# Pairing a nanobody with an exposed strand

An exposed β-strand poses a two-part chemical problem. Its backbone needs hydrogen-bond partners in the proper register, while the side chains around it call for a mix of oily and polar neighbours. The target here, a ribosome-associated protein from Desulfobulbaceae, presents such a strand beside a charged loop and a hydrophobic stretch of helix.

Target sequence: MSDQNITISIRDEYIELYKLLKLANVAASGGEAKHMISEGMVRVNGEPETRKRRKTRVGETVQCNGVEIRVIAE

Starting nanobody: EVQVVESGGGLVQPGGSLRLSCAASGFPSGEPIDDMGWYRQAPGNQHERVAIISRGGGAKYPDSVKGRFTISRDNAKNTGYLQMNSLKSEDTAVYYCAAAVYLRYRIEYWGQGTQVTVSS

This is the structural model for those sequences.
Amino acid sequence: MSDQNITISIRDEYIELYKLLKLANVAASGGEAKHMISEGMVRVNGEPETRKRRKTRVGETVQCNGVEIRVIAE
Amino acid sequence: EVQVVESGGGLVQPGGSLRLSCAASGFPSGEPIDDMGWYRQAPGNQHERVAIISRGGGAKYPDSVKGRFTISRDNAKNTGYLQMNSLKSEDTAVYYCAAAVYLRYRIEYWGQGTQVTVSS
């Protein structure tokens, strides 16, 4: 069970993972977001992800620090 | 840290009323809340939006609750309300508040939910 649930409606084909974490206010900066990802703190669709620029698409779910982010279509 | 917290849920008899409250705080950059919405989910079902209100006060409802539910908001307090009248057993669900901001994309922050049980 997550402490915070967020949905983000995107119009583009994808959003890069580190940008998503910053946009959702999970990370205070892009650098912090990249650090979190490289440290293995982030899961995409339940699986650990370390690629900072992973293309995150509609239908995907990201988990980090008790926050769950669902990416949906605008 | 963004927080969205519901209150006001409980047990009520059919035909009764409840008023839910939603307190939202901690939004970055002082961006005002664009939309506030109420959703519900009964076990085994998908989320259903039961009300949404814009910053300007325009409200929308699905047919299942129209005429019985009223959403309102106090923009100065970042607080939303859902007045639920003429409650039916079918309204039994966990009710979630969501507060939306528009930063590049529309971002909805969801609360943890408050249980509403309508039972004789």

All structures here are predicted, and each binding outcome is computed from them rather than measured. Numbering runs sequentially along each chain, not by an antibody scheme, and residues belong to the nanobody unless marked as the target's.

In the starting model, R106 and E108 of CDR3 and the framework residue W110 pair their backbones with target S9, T7 and N5, respectively. Each trial makes one swap in the parent, the best design so far, and only a swap predicted to be beneficial is carried forward.

## The CDR3 strand and the loops behind it

Trial 1, I107W, enlarges a CDR3 side chain that rests against target I8 and L23. The swap is predicted to be strongly deleterious, and the model finds no reliable binding pose. The indole is probably too large for the space between the target's strand and helix.

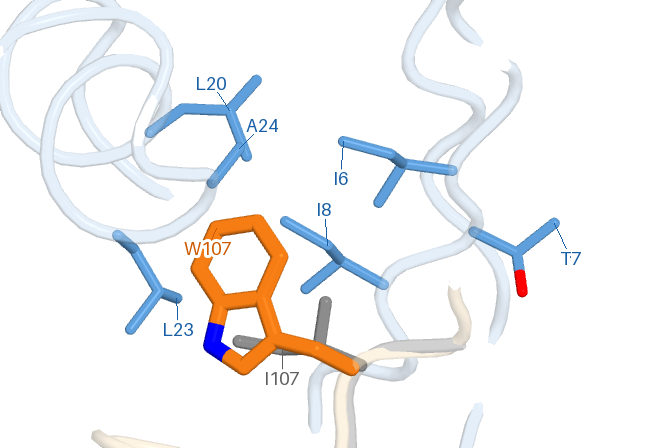
I107W laid onto the parent's pose, with the old side chain gray, the new one orange, and target residues, including I8 and L23, blue. Dashes in these pictures mark polar contacts in a single prediction; the description keeps to bonds found in a majority of the models.

Trial 2 makes the swap M36F in CDR1, where methionine has no stable contact with the target. The predicted effect is large and positive, and this design becomes the parent. Phenylalanine makes no stable contact either, so any benefit is presumably indirect, perhaps through packing within the nanobody.

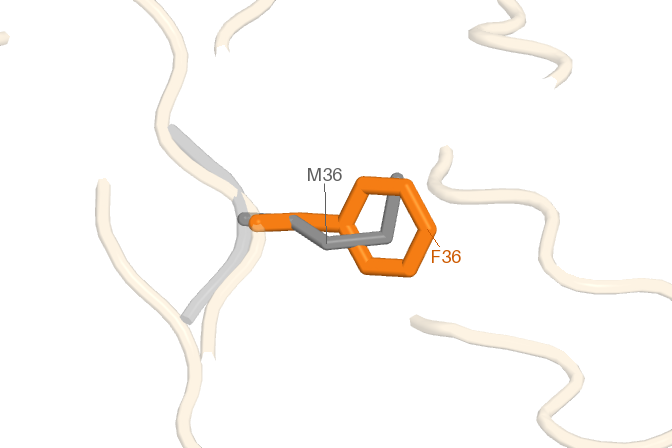
M36F, with no target residue close enough to draw.

Trial 3, R55Y, replaces a CDR2 arginine that also lies outside the interface. It is expected to hurt badly. Tyrosine gains no partner on the target, and the contacts leave the loss unexplained.

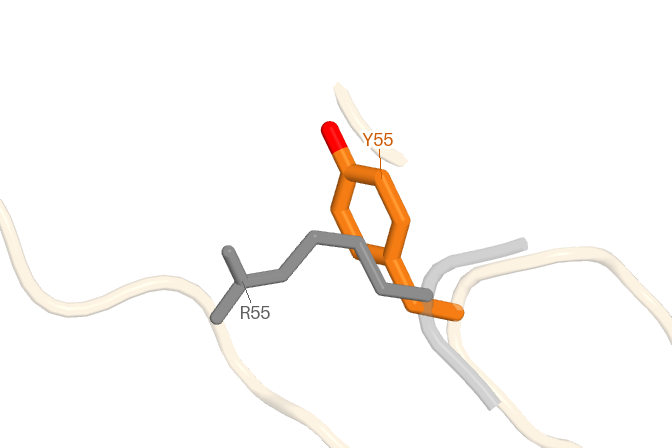
R55Y, with no target residue in drawing range.

## Along CDR3

Trial 4, R104N, shortens and neutralizes a residue that forms a salt bridge with target D12 and a backbone hydrogen bond with target R11. The predicted effect is strongly negative. Asparagine keeps neither interaction, and P28, L103 and Y105 lose touch with target N25, L23 and S9, respectively. Such scattered losses suggest that a short polar side chain here unsettles the way the loop sits.

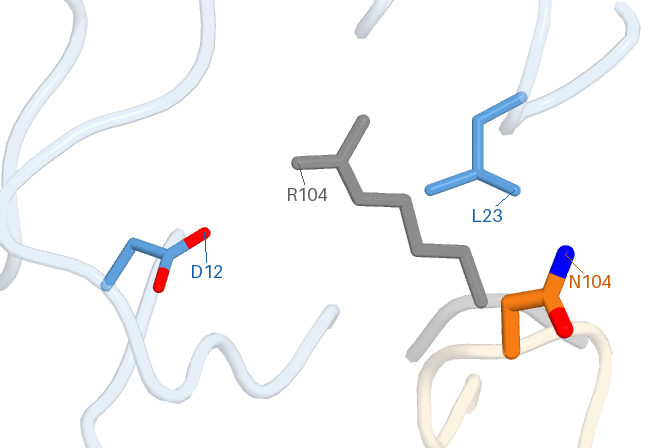
R104N beside target D12 and L23.

Trial 5, Y109L, changes a tyrosine that lies against target I6 and hydrogen-bonds to the backbone of target A24. The swap is predicted to be highly deleterious, leaving no dependable pose. Leucine is hydrophobic but lacks both ring and hydroxyl, and either loss could be responsible.

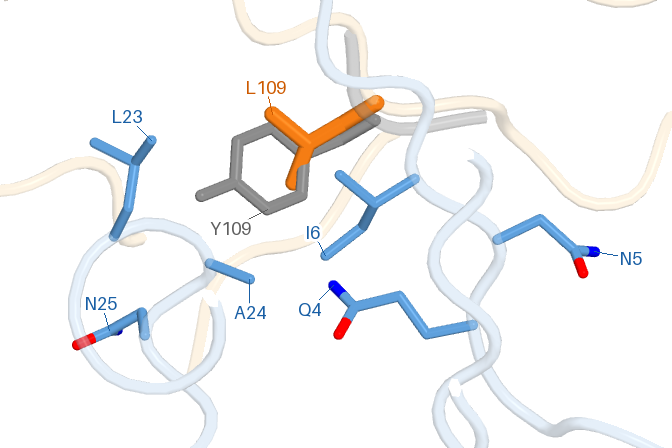
Y109L among target residues including I6, A24 and N25.

Trial 6 tests I107W in the parent carrying F36, where isoleucine still touches target I8 and L23. Again it is expected to hurt greatly. The nanobody shifts, tryptophan finds no lasting contact, and P28, L103 and R104 lose interactions with target N25, L23 and R11, respectively. Crowding at the original site would account for this displacement.

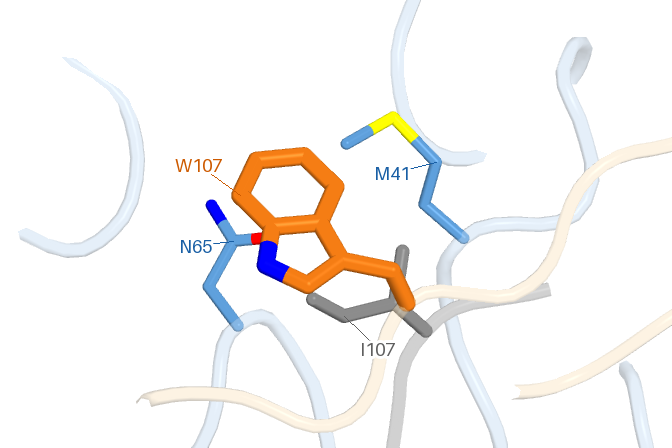
I107W near target M41 and N65, with the parent laid onto the new pose.

Trial 7, R106H, alters a residue whose backbone pairs with that of target S9. The predicted effect is large and negative, and the nanobody cannot be placed with confidence. A backbone contact alone does not explain this, though histidine may be less suited to the local strand geometry.

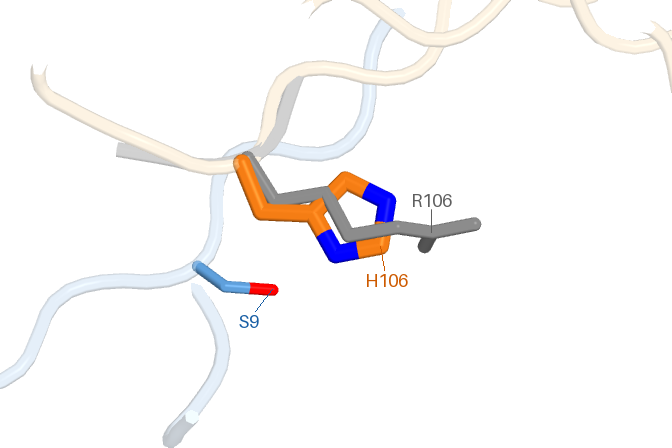
R106H beside target S9.

## CDR1 at the rim

Trial 8, E31Q, removes a negative charge from a CDR1 position with no persistent target contact. It is predicted to be beneficial and joins F36 in the parent. Glutamine also stays out of the interface, so the contacts offer no reason, although a longer-range electrostatic effect is possible.

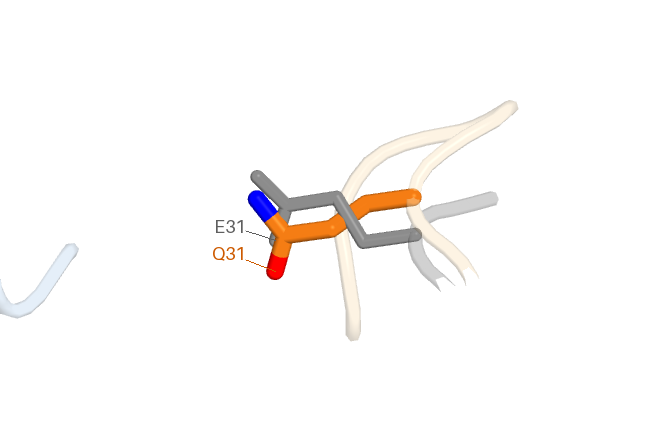
E31Q, with no target residue near enough to show.

Trial 9, G26H, adds a side chain where glycine only grazes target N25. The swap is predicted to be neutral and is not kept. Histidine makes no regular contact, suggesting that the faint original one matters little.

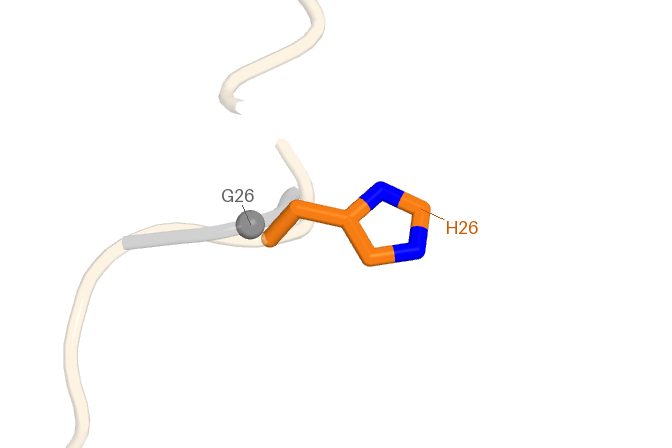
G26H, with no target residue in drawing range.

Trial 10, P28S, replaces a proline that leans on target N25. This is expected to hurt. Serine gives up that contact, and a backbone hydrogen bond to target Q4 is lost at W110 while one appears at V2. Proline may supply both a small packing surface and useful stiffness.

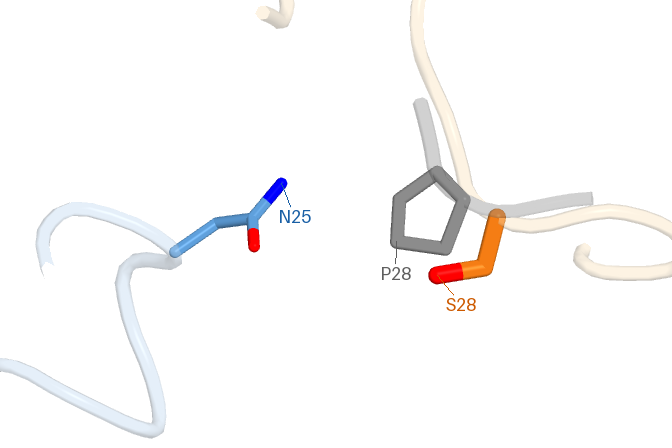
P28S beside target N25.

Trial 11, Q31Y, puts an aromatic ring in place of the new glutamine, which has no target partner. The predicted effect is negative. Tyrosine finds no partner either, and P28 loses its contact with target N25, so the ring may disturb CDR1.

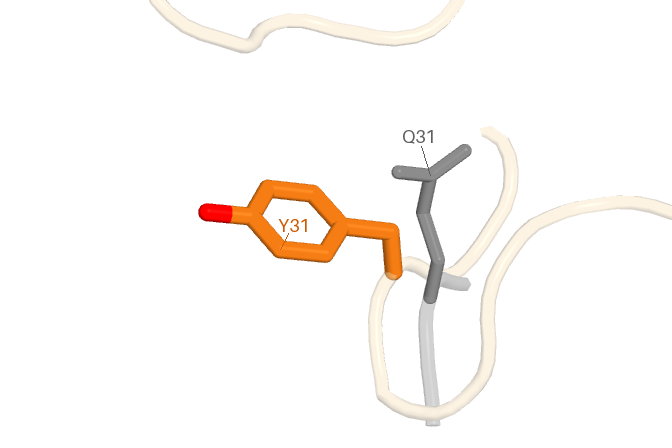
Q31Y, with no target residue close enough to draw.

## The target's charged loop and the outlying CDR2

Trial 12 is Y105R. This CDR3 tyrosine nestles against target I8, S9, I10, R11, D12, I15 and L23, and hydrogen-bonds to that same D12. The swap is predicted to be severely deleterious, with no credible pose. Arginine could in principle pair with the aspartate, but it probably cannot replace an aromatic ring among so many hydrophobic neighbours.

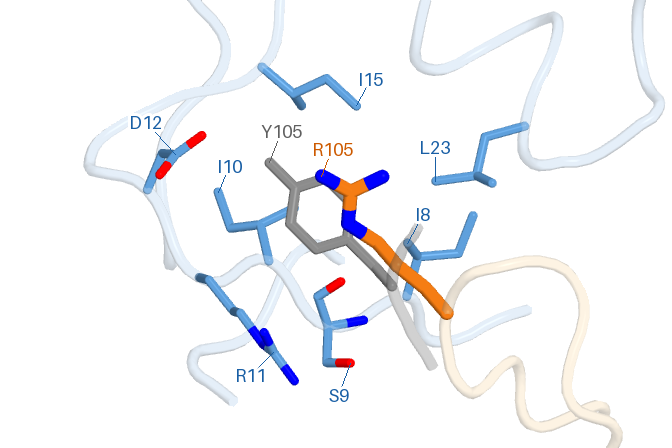
Y105R among target residues including I8, I10, D12, I15 and L23.

Trial 13, R104W, returns to the arginine that bonds with target R11 and D12 and, in this parent, also touches target L23. The predicted effect is neutral, so arginine stays. Tryptophan retains only the backbone hydrogen bond to target R11, which makes the salt bridge look dispensable. Set beside R104N, this suggests that a large side chain helps position the backbone, whatever its charge.

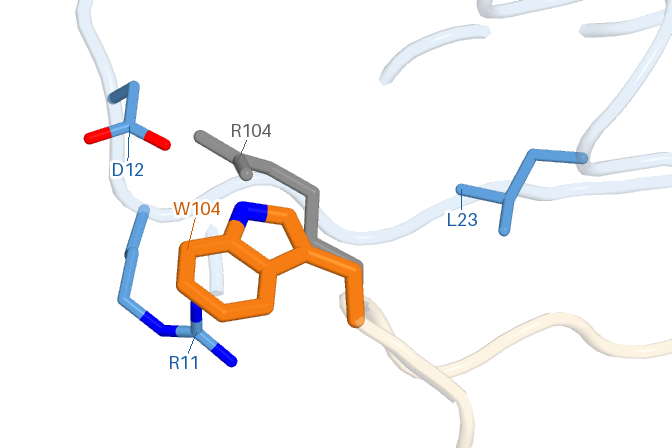
R104W beside target R11, D12 and L23.

Trial 14, G58S, changes a CDR2 glycine that lies clear of the target. It is predicted to be neutral, and the parent stands. Serine likewise sits outside the interface, where its small side chain seems to be tolerated.

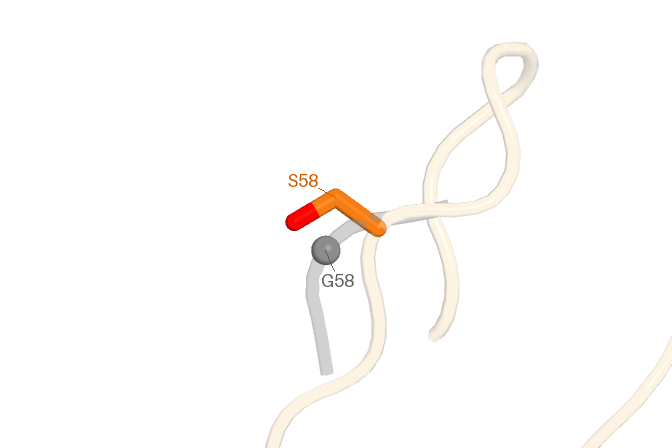
G58S, with no target residue near enough to show.

## The two faces of the paired strand

Trial 15, I107V, trims one carbon from the side chain touching target I8 and L23. The swap is expected to help, and V107 enters the parent. Valine keeps both contacts and, like isoleucine, is β-branched and well suited to a strand. Its smaller size may let the two backbones settle together more comfortably.

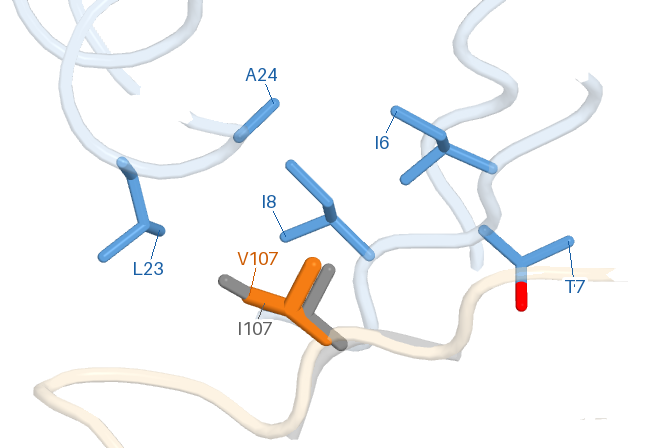
I107V among target residues including I6, I8 and L23.

Trial 16, Y105K, puts a flexible amine in place of the ring that spans the target's strand, loop and helix and hydrogen-bonds to target D12. The predicted effect is strongly negative, and no convincing pose emerges. As with arginine, the likely cost is lost ring packing together with a charge in a largely oily site.

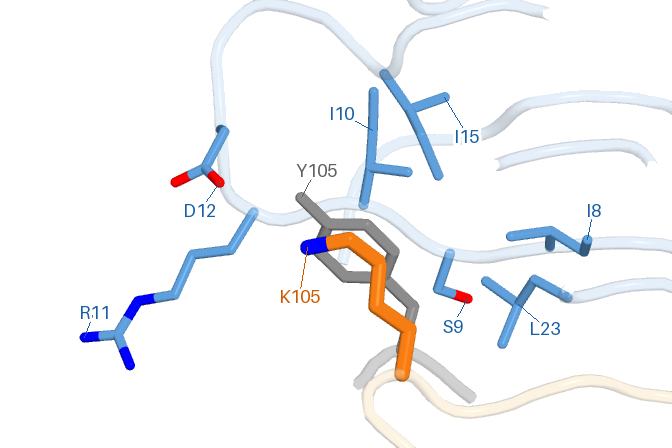
Y105K among target residues including I10, D12, I15 and L23.

Trial 17, V107Y, introduces a phenol ring where valine meets target I8 and L23. It is predicted to be highly deleterious, and the model settles on no reliable complex. Tyrosine and tryptophan both fare poorly where valine does well, which points to a tight limit on size.

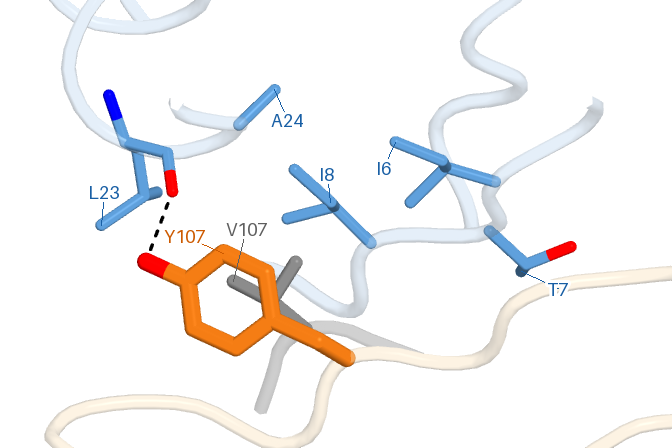
V107Y among target residues including I8, L23 and A24.

Trial 18, E108Y, changes a residue on the strand's other face, which pairs backbones with target T7 and makes a further hydrogen bond to it. The predicted effect is neutral, and glutamate remains. Tyrosine preserves the backbone pairing and trades the extra bond for packing against the threonine. Meanwhile Y109 gains a hydrogen bond to target N25 and Y105 loses contact with target I8 and S9, so gains and losses may cancel.

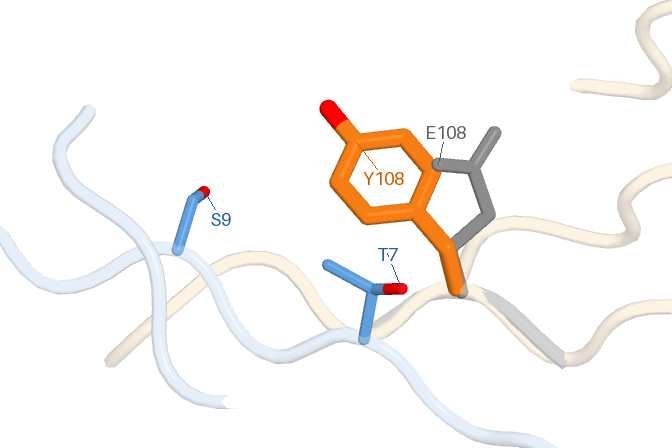
E108Y beside target T7 and S9.

Trial 19 tests Y105R with V107 in place, where tyrosine still holds its broad set of contacts and its hydrogen bond to target D12. The swap is again expected to hurt greatly and yields no trustworthy pose. The smaller neighbour apparently does nothing to make arginine fit.

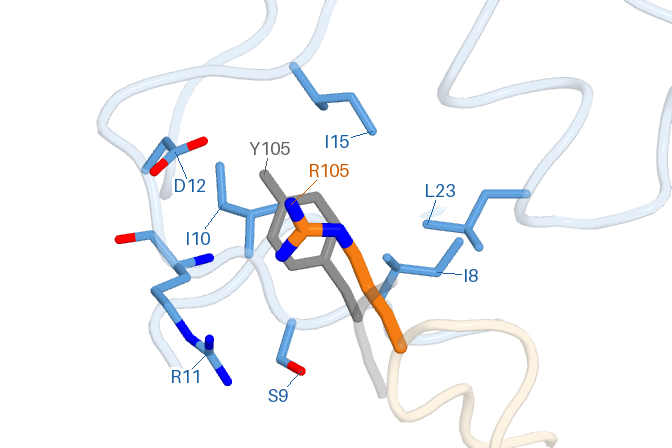
Y105R among target residues including I8, D12, I15 and L23.

## The interface as a whole

The best design carries M36F, E31Q and I107V. Its interface is modelled with confidence, and its predicted improvement over the start is large. Of the three changed residues, only V107 steadily touches the target.

Final nanobody: EVQVVESGGGLVQPGGSLRLSCAASGFPSGQPIDDFGWYRQAPGNQHERVAIISRGGGAKYPDSVKGRFTISRDNAKNTGYLQMNSLKSEDTAVYYCAAAVYLRYRVEYWGQGTQVTVSS

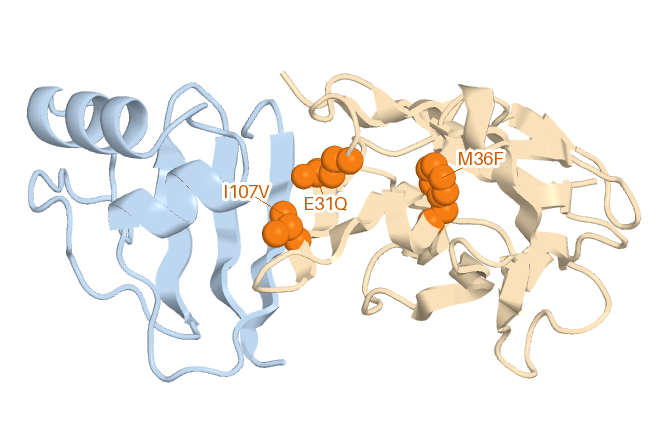
The final complex, with the target pale blue, the nanobody pale orange, and side chains that differ from the start as orange spheres.

The predictions favor a binder that extends the target's sheet, with the backbones of positions 106, 108 and 110 paired to target S9, T7 and N5. Along this strand they favor tyrosine at 105 for broad packing and a hydrogen bond, a compact β-branched residue at 107, and tyrosine at 109 to reach target I6 and A24. Position 104 accepts a large side chain, arginine or tryptophan, and 108 accepts glutamate or tyrosine. In CDR1, proline is preferred at 28, while phenylalanine at 36 and glutamine at 31 appear to help indirectly.

The swaps to avoid, on these predictions, are a positive charge at 105, aromatic bulk at 107, asparagine at 104, histidine at 106, leucine at 109 and serine at 28. Tyrosine at 31 or 55 is also disfavored, even though neither position makes a stable contact with the target.